Tuning a minibinder against a CRP-like cAMP-binding protein

The surface this binder covers is a patch of beta strands and an adjoining loop on a CRP-like cAMP-binding protein from Actinomycetes. It mixes hydrophobic side chains with serine, threonine and arginine. The binder is a 74-residue helical miniprotein. All structures and binding effects here come from computation, and none has been measured.

Target sequence: MFRDPAGPGPKTCRTARNIPITPRAARWLIQCLTGDTAVDVPDGDVAELAAHLAVRILPAGADAFASGDRPDGVSVIRSGAIELMIGEGPHRRVAQVLRQGDVFGDIPLLLDRDPPYRPRAATTTTCLWIAAEDFRRLVSDRPVLARVWLISCARRFFDSQARLLRLVDGALPQRVARHLLSEARDGVVALPQATLAAMLGIPRPSLNRVLRDFERRRLISLHYRQVRLLDIDGLRRAAHD

Starting binder: PLFDVDELSEAQRQRLLEAIIDAVAKQYGISYDELLAAYESSGITRDELLRAFARGPDSEEFVALVRRILRARR

Computed backbone of the complex, before any changes:
């Protein structure tokens, strides 16, 4: 629900509906969904997608789903970060951090089920957003767009399987090394140590001990809210041992 | 760009401005009214801010405008 334009209010998202989104932005969204998989998407399908996109702005700390357990639409992150929270009260944990190009909300809508997580903006986050009913119509009526989403879901499933295997296998240093390699983008893991520890399911001091050892071995360097990978081959060896 | 500012109605432009100001204010722990006042004092036009945002909220242009707004605070 939009807030009164004259007054600020509690942490809620704002959706700028009825703003014409460019075909270029829609093609960017399609590229995020398909990644390296080549899909020819006709201009007519791009235009139809663009006609249903809106800009949604989430302040830091805002819940990305409206009140309740079900998403009100599908979001693709243009900038910022979304933490997928699991658990309740003092036992809440970050299961995953979504960043630019990542999508959420679509799978629970496709399955008509409550998601196992609650997404929260870690920092101010801007998304391209599709209302739930429009999403259902798009994938029902447009086979090429349905294929785009099929590819996206398949990629995310593949990545989730790989992530799970990484987390359950090996000693702590091996697990940390694999996690850093999988989370890095352009050689950098732009996540705070507290978030990394939560993702690994370990205490922060335990993570810090491993990270400092990797830094002494010149495998990484530690910076404010990020880890830089210095020796990728060394990290791969550590991930294997 | 995400959208073409020239195709937006006056109401659409105003709603988007308010959403941006709210989000930036919360990001920096500043009240909405304080940041709005700083924006109004900055000399940055609404359309200028919206065009920069449309290029991307992480664009150099938008980040620079936000920094100018923050510097205009009293």
């Amino acid at each position: 629900m939009f807030r009164d334009p004259a007054g600020p209010g509690p942490k809620t998202c704002r959706t700028a509906r009825n703003i014409p989104i460019t075909p270029r932005a829609a093609r960017w969204l399609i590229q995020c969904l398909t990644g390296d998989t080549a899909v020819d998407v006709p201009d007519g399908d791009v235009a139809e997608l663009a006609a249903h996109l809106a800009v949604r702005i989430l302040p830091a700390g805002a819940d990305a789903f409206a009140s309740g357990d079900r998403p009100d639409g599908v979001s693709v992150i243009r900038s910022g970060a979304i933490e997928l929270m699991i658990g309740e009260g003092p036992h809440r944990r970050v299961a995953q951090v979504l960043r630019q190009g990542d999508v959420f909300g679509d799978i629970p809508l496709l399955l008509d089920r409550d998601p196992p997580y609650r997404p929260r903006a870690a920092t101010t986050t801007t998304c391209l957003w599709i209302a739930a009913e429009d999403f259902r119509r798009l994938v029902s009526d447009r086979p090429v767009l349905a294929r785009v989403w099929l590819i996206s879901c398949a990629r995310r499933f593949f990545d989730s399987q790989a992530r799970l295997l990484r987390l359950v296998d090996g000693a702590l240093p091996q697990r940390v090394a694999r996690h850093l390699l999988s989370e890095a983008r352009d050689g950098v893991v732009a996540l705070p140590q507290a978030t990394l520890a939560a993702m690994l399911g370990i205490p922060r001091p335990s993570l810090n001990r491993v990270l400092r050892d990797f830094e002494r071995r010149r495998l990484i360097s530690l910076h404010y809210r990020q880890v830089r990978l210095l020796d990728i081959d060394g990290l791969r060896r550590a991930a294997h041992d | 760009p995400l959208f073409d500012v020239d195709e937006l109605s006056e109401a659409q432009r105003q709603r988007l401005l308010e959403a941006i100001i709210d989000a930036v204010a919360k990001q920096y722990g500043i009240s909405y009214d304080e940041l709005l006042a700083a924006y109004e004092s900055s000399g940055i036009t609404r359309d200028e801010l919206l065009r920069a945002f449309a290029r991307g909220p992480d664009s150099e242009e938008f980040v620079a405008l936000v920094r100018r707004i923050l510097r205009a605070r009293r």

The binder's N-terminal loop lies along target I19 and T22, its first helix runs past target R14, P59 and T124, and its third helix and the following loop cover target I57, R78, S79 and T126. Each variant is made from the best binder so far, called the template. Mutations always refer to the binder.

What happens with L8F in the N-terminal loop and K26E in the first helix?

Prediction: Modelled affinity decreases sharply. In the template, binder L8 rests against target I19, and binder K26 against target P59. The variant has no reliable docked position, so the effects of added bulk and reversed charge cannot be separated.

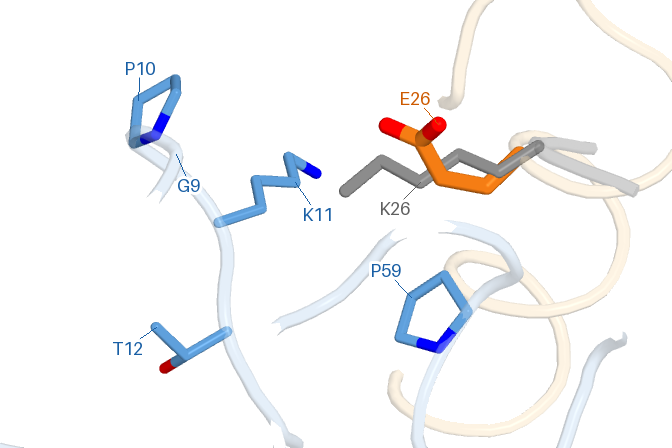
K26E near target K11, T12 and P59, with the old side chain gray, the new one orange and target residues blue. The close-ups each come from a single predicted structure, whose polar contacts are dashed; a bond that most other predictions lack is treated as absent in the text.

How does the binder respond to L2N with Y32M?

Prediction: There is a large decrease in predicted affinity, and the binding mode becomes uncertain. Binder L2 shares a backbone hydrogen bond with target T22 and nestles against target R78 and L128, while binder Y32, in the second helix, makes no lasting contact. Polar asparagine may replace leucine's packing poorly.

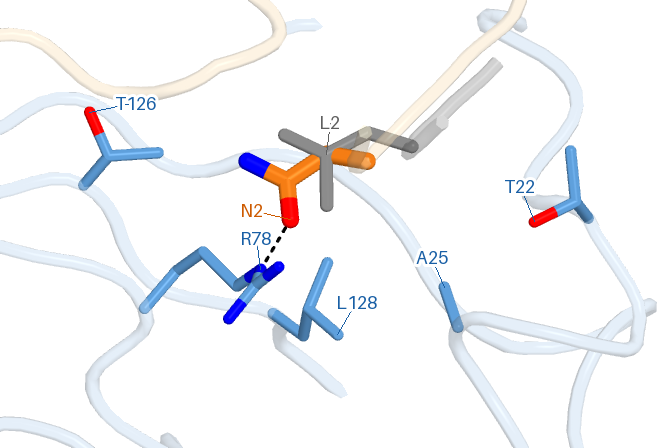
L2N beside target T22, R78 and L128.

What about P1E together with Q27Y?

Prediction: Expected affinity decreases. Binder P1 leans on target R24 and hydrogen bonds through its backbone to target T22, and binder Q27 hydrogen bonds to target T124. Either mutation could disturb these contacts, but the variant cannot be placed confidently enough to tell.

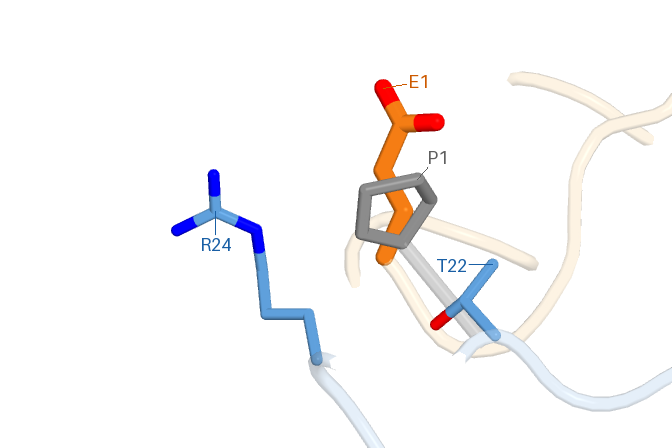
P1E beside target T22 and R24.

What does L8F do when paired with F53Y in the third helix?

Prediction: Computed affinity decreases, and the binder shifts. Its residue 8 moves from target I19 to I21. Its new tyrosine keeps target I57, reaches T124 and hydrogen bonds to T126. Meanwhile, binder P1 and L2 trade their backbone bonds with target T22 for bonds to target R78, a rearrangement that may cost more than it returns.

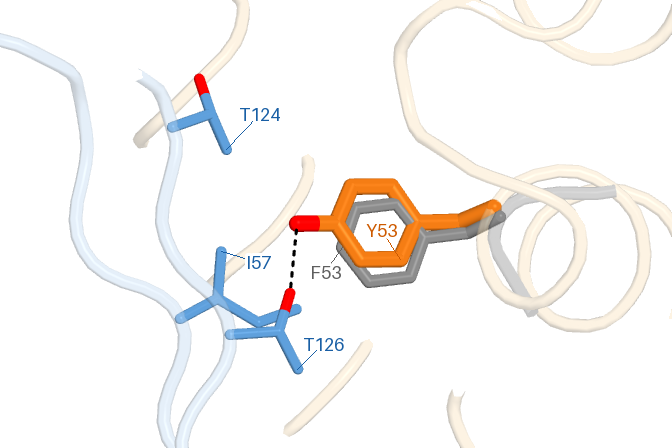
F53Y with target I57, T124 and T126, the old binder laid onto the new pose.

What follows from combining D4H, A23R and Y32F?

Prediction: Predicted affinity decreases steeply, leaving no well-defined complex. In the template, binder D4 only grazes the target and Y32 has no steady contact, but the backbone of binder A23 hydrogen bonds to target T124. Arginine may be too large for so close an approach, though it is not tested alone.

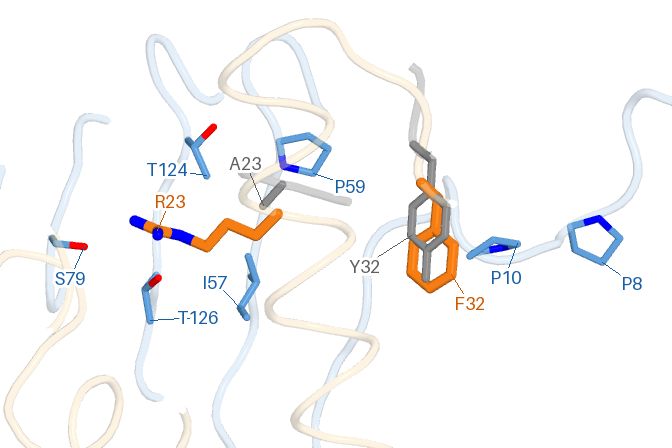
A23R and Y32F with target residues including I57, P59 and T124.

How do the loop mutations D4R and P57A fare?

Prediction: The pair decreases modelled affinity. Binder R4 gains contact with target T22, but alanine at 57 hardly reaches target S79 and T126, where proline sits snugly. Binder D58 also loses its salt bridge to target R78, suggesting that the rigid proline helps position its neighbour.

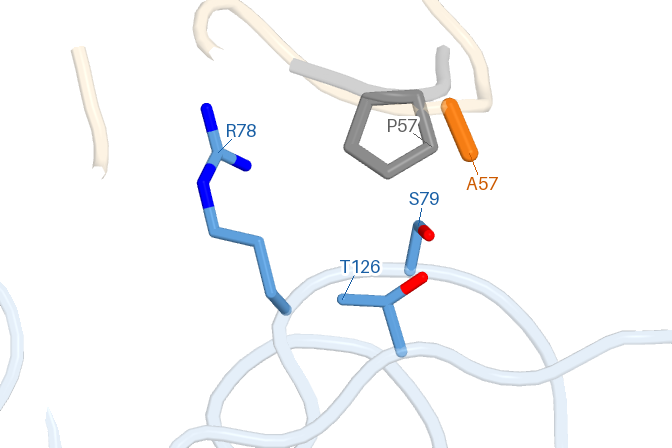
P57A beside target R78, S79 and T126.

And Q27F with P57V?

Prediction: Affinity is predicted to decrease greatly, with no dependable pose. Phenylalanine cannot make glutamine's side-chain hydrogen bond to target T124, and valine lacks the ring that proline sets against target S79 and T126. Either loss could contribute.

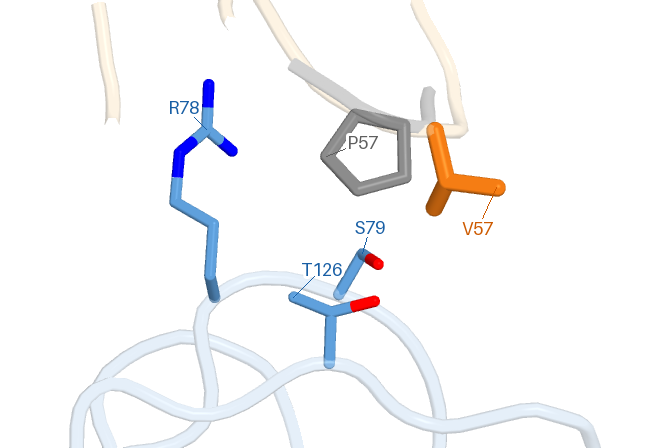
P57V near target R78, S79 and T126, the variant laid onto the template's pose.

What is the effect of F3K, D22G and D58H?

Prediction: Computed affinity decreases markedly, and no convincing complex forms. Binder F3 normally covers hydrophobic target I19 and V55, an unlikely home for charged lysine. The other mutations remove the acids that pair binder D22 with target R14 and binder D58 with target R78, so several causes are possible.

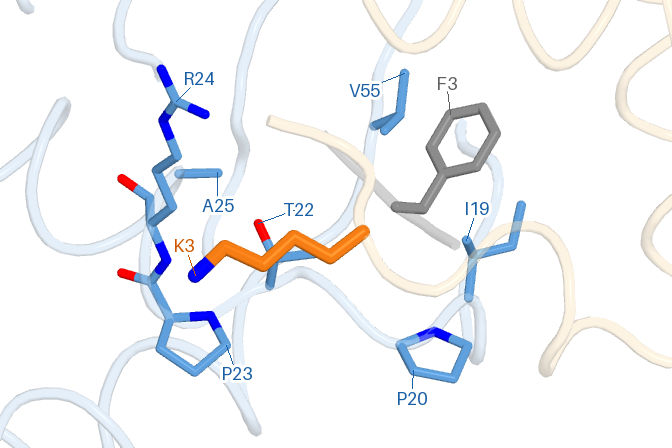
F3K near target I19, T22 and V55, the variant laid onto the template's pose.

Where do R15K and L16V, both in the first helix, lead?

Prediction: They bring a decrease in expected affinity. Binder residue 15 loses its faint contact with target F2 and R17, while residue 16 goes from skimming target A16 and I57 to packing against I19. Binder A19 and A23 gain packing, and binder L2 leaves target L128. These mixed changes do not explain the result.

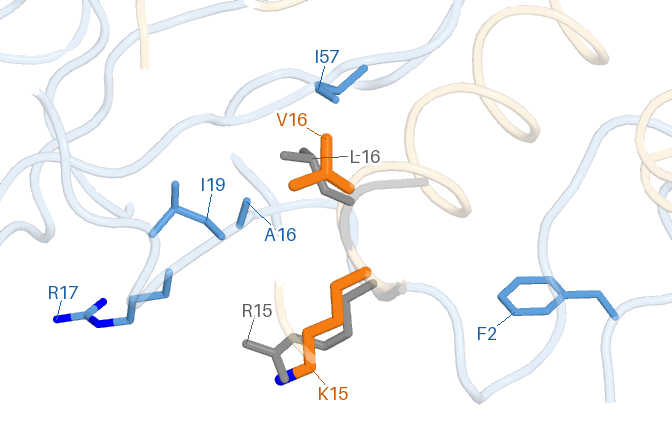
L16V and R15K with target F2, A16, R17, I19 and I57.

What does F53W do alone?

Prediction: Modelled affinity decreases, so the starting binder remains the template. Tryptophan retains target I57 and T126 and adds V55, but binder D22 stops packing against target R14. The larger ring may subtly alter how the binder sits.

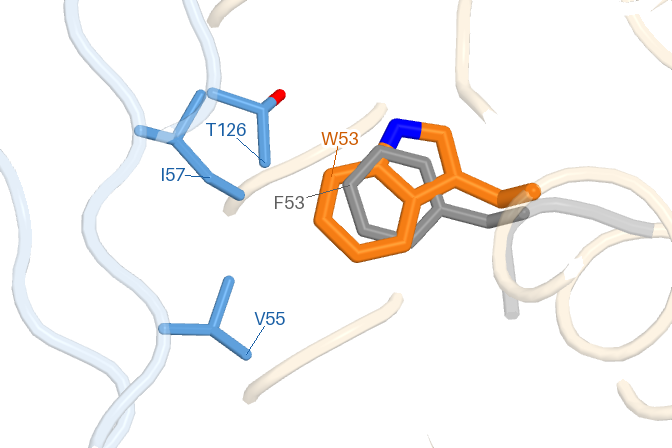
F53W against target V55, I57 and T126.

What if the first helix carries R15H and A19Q?

Prediction: Predicted affinity increases, and this variant becomes the template. Binder Q19 keeps alanine's contact with target R14 and adds a hydrogen bond to the backbone of target A16. Binder H15 touches the same loop only lightly. The new bond may help, as may less positive charge near target R17, but neither mutation is isolated.

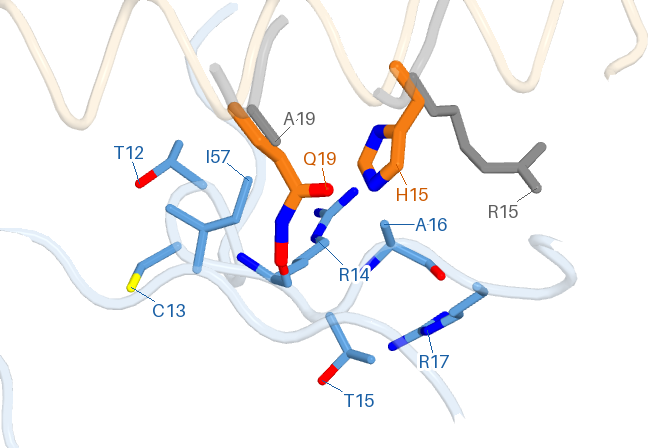
A19Q and R15H beside target R14, A16, R17 and I57.

How does reversing a charge with D22R play out?

Prediction: Computed affinity increases, and D22R is carried forward. In this template, binder D22 no longer shows its salt bridge to target R14 and merely brushes target P59. Arginine finds no steady partner, so its own contacts do not explain the gain. The effect may be indirect: binder L8, Q12 and H15 gain packing on target P20, A16 and R17 respectively, although binder A23 and D58 lose some.

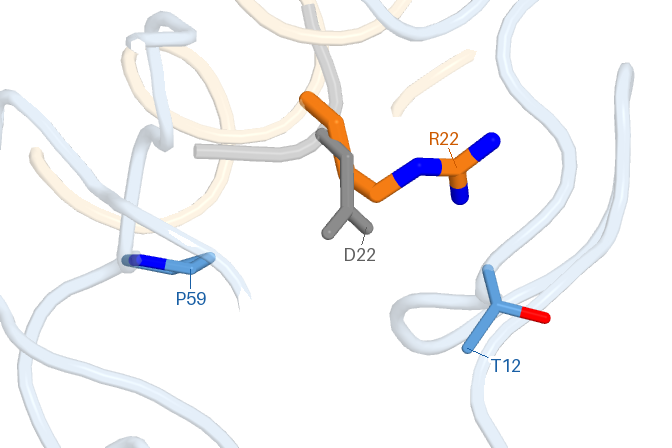
D22R near target T12 and P59.

What comes of L2V, A23V and P57H together?

Prediction: A large decrease in modelled affinity follows. Locally, the contacts look reasonable. Binder V2 keeps the backbone bond to target T22, binder V23 settles against target I57 and P59, and binder H57 hydrogen bonds to target S79, T124 and T126. However, the binder shifts, its F3 leaves target V55, and its R22 approaches the like-charged target R14. Those costs plausibly outweigh the new bonds.

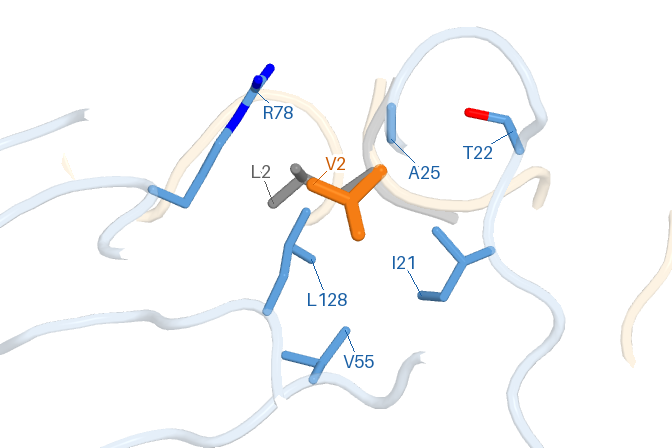
L2V among target T22, V55, R78 and L128.

What happens with K26A, L35A and G56D?

Prediction: Expected affinity increases, and all three join the template. Binder D56, in the loop after the third helix, forms a salt bridge with target R78, which glycine scarcely touches, while binder D58 gives up its own. Binder A26 still meets target P59, and binder residue 35 stays out of contact. Binder Q19, A23 and P57 also gain packing. The relocated salt bridge is a plausible contributor, but the credit belongs to the set.

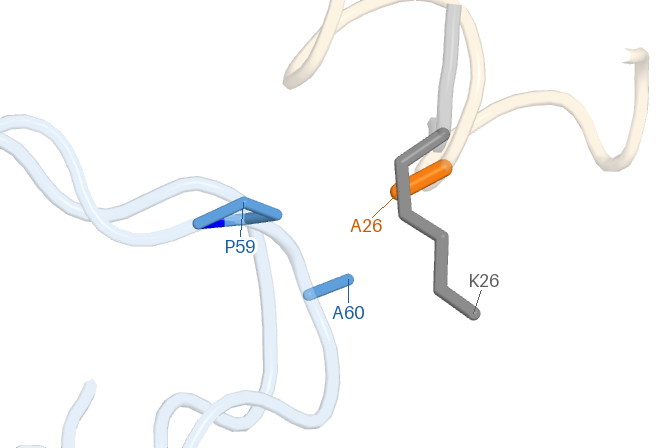
K26A beside target P59 and A60.

How about R13K with R55L?

Prediction: Predicted affinity is essentially unchanged, and the template stays. Binder residue 13, in the first helix, has no stable target contact in either form. Binder residue 55, in the third, only skims target R78 before and after. Both seem peripheral here.

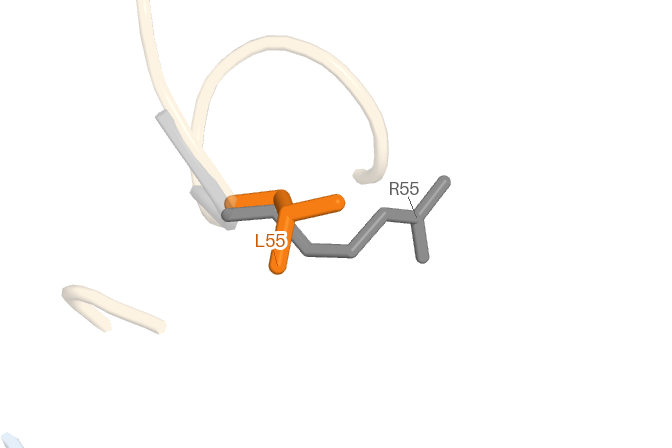
R55L, with no target residue close enough to be drawn.

The best design carries R15H, A19Q, D22R, K26A, L35A and G56D. Its predicted affinity is far above that of the start, and its interface is modelled with confidence.

Final binder: PLFDVDELSEAQRQHLLEQIIRAVAAQYGISYDEALAAYESSGITRDELLRAFARDPDSEEFVALVRRILRARR

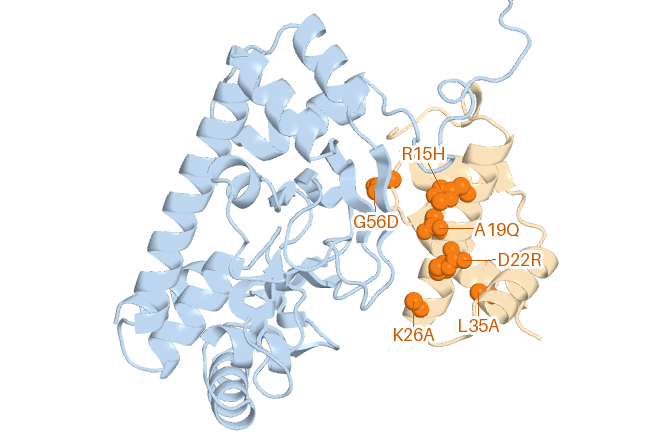
The final complex, with the target pale blue, the binder pale orange and side chains that differ from the start as orange spheres.

The predictions favor a binder that holds both the target's loop and its strands. At the N-terminus, that means backbone hydrogen bonds to target T22 and hydrophobic side chains at binder positions 2, 3 and 8, packed against target R78, V55, I19 and P20. In the first helix, they favor keeping glutamines at 12 and 27 to bond with target N18 and T124, along with the H15 and Q19 pair, arginine over aspartate at 22, and alanines at 23 and 26. Over the strands, they favor phenylalanine at binder position 53, proline at 57 and a nearby aspartate facing target R78.

They disfavor tryptophan at binder position 53. More tentatively, because these mutations come in combinations, they also disfavor polar or charged residues at 2 and 3, aromatic rings at 8 and 27, extra bulk at 23 and replacing the proline at 57. Extra local contacts bring no predicted benefit in the variants where the binder shifts on this surface.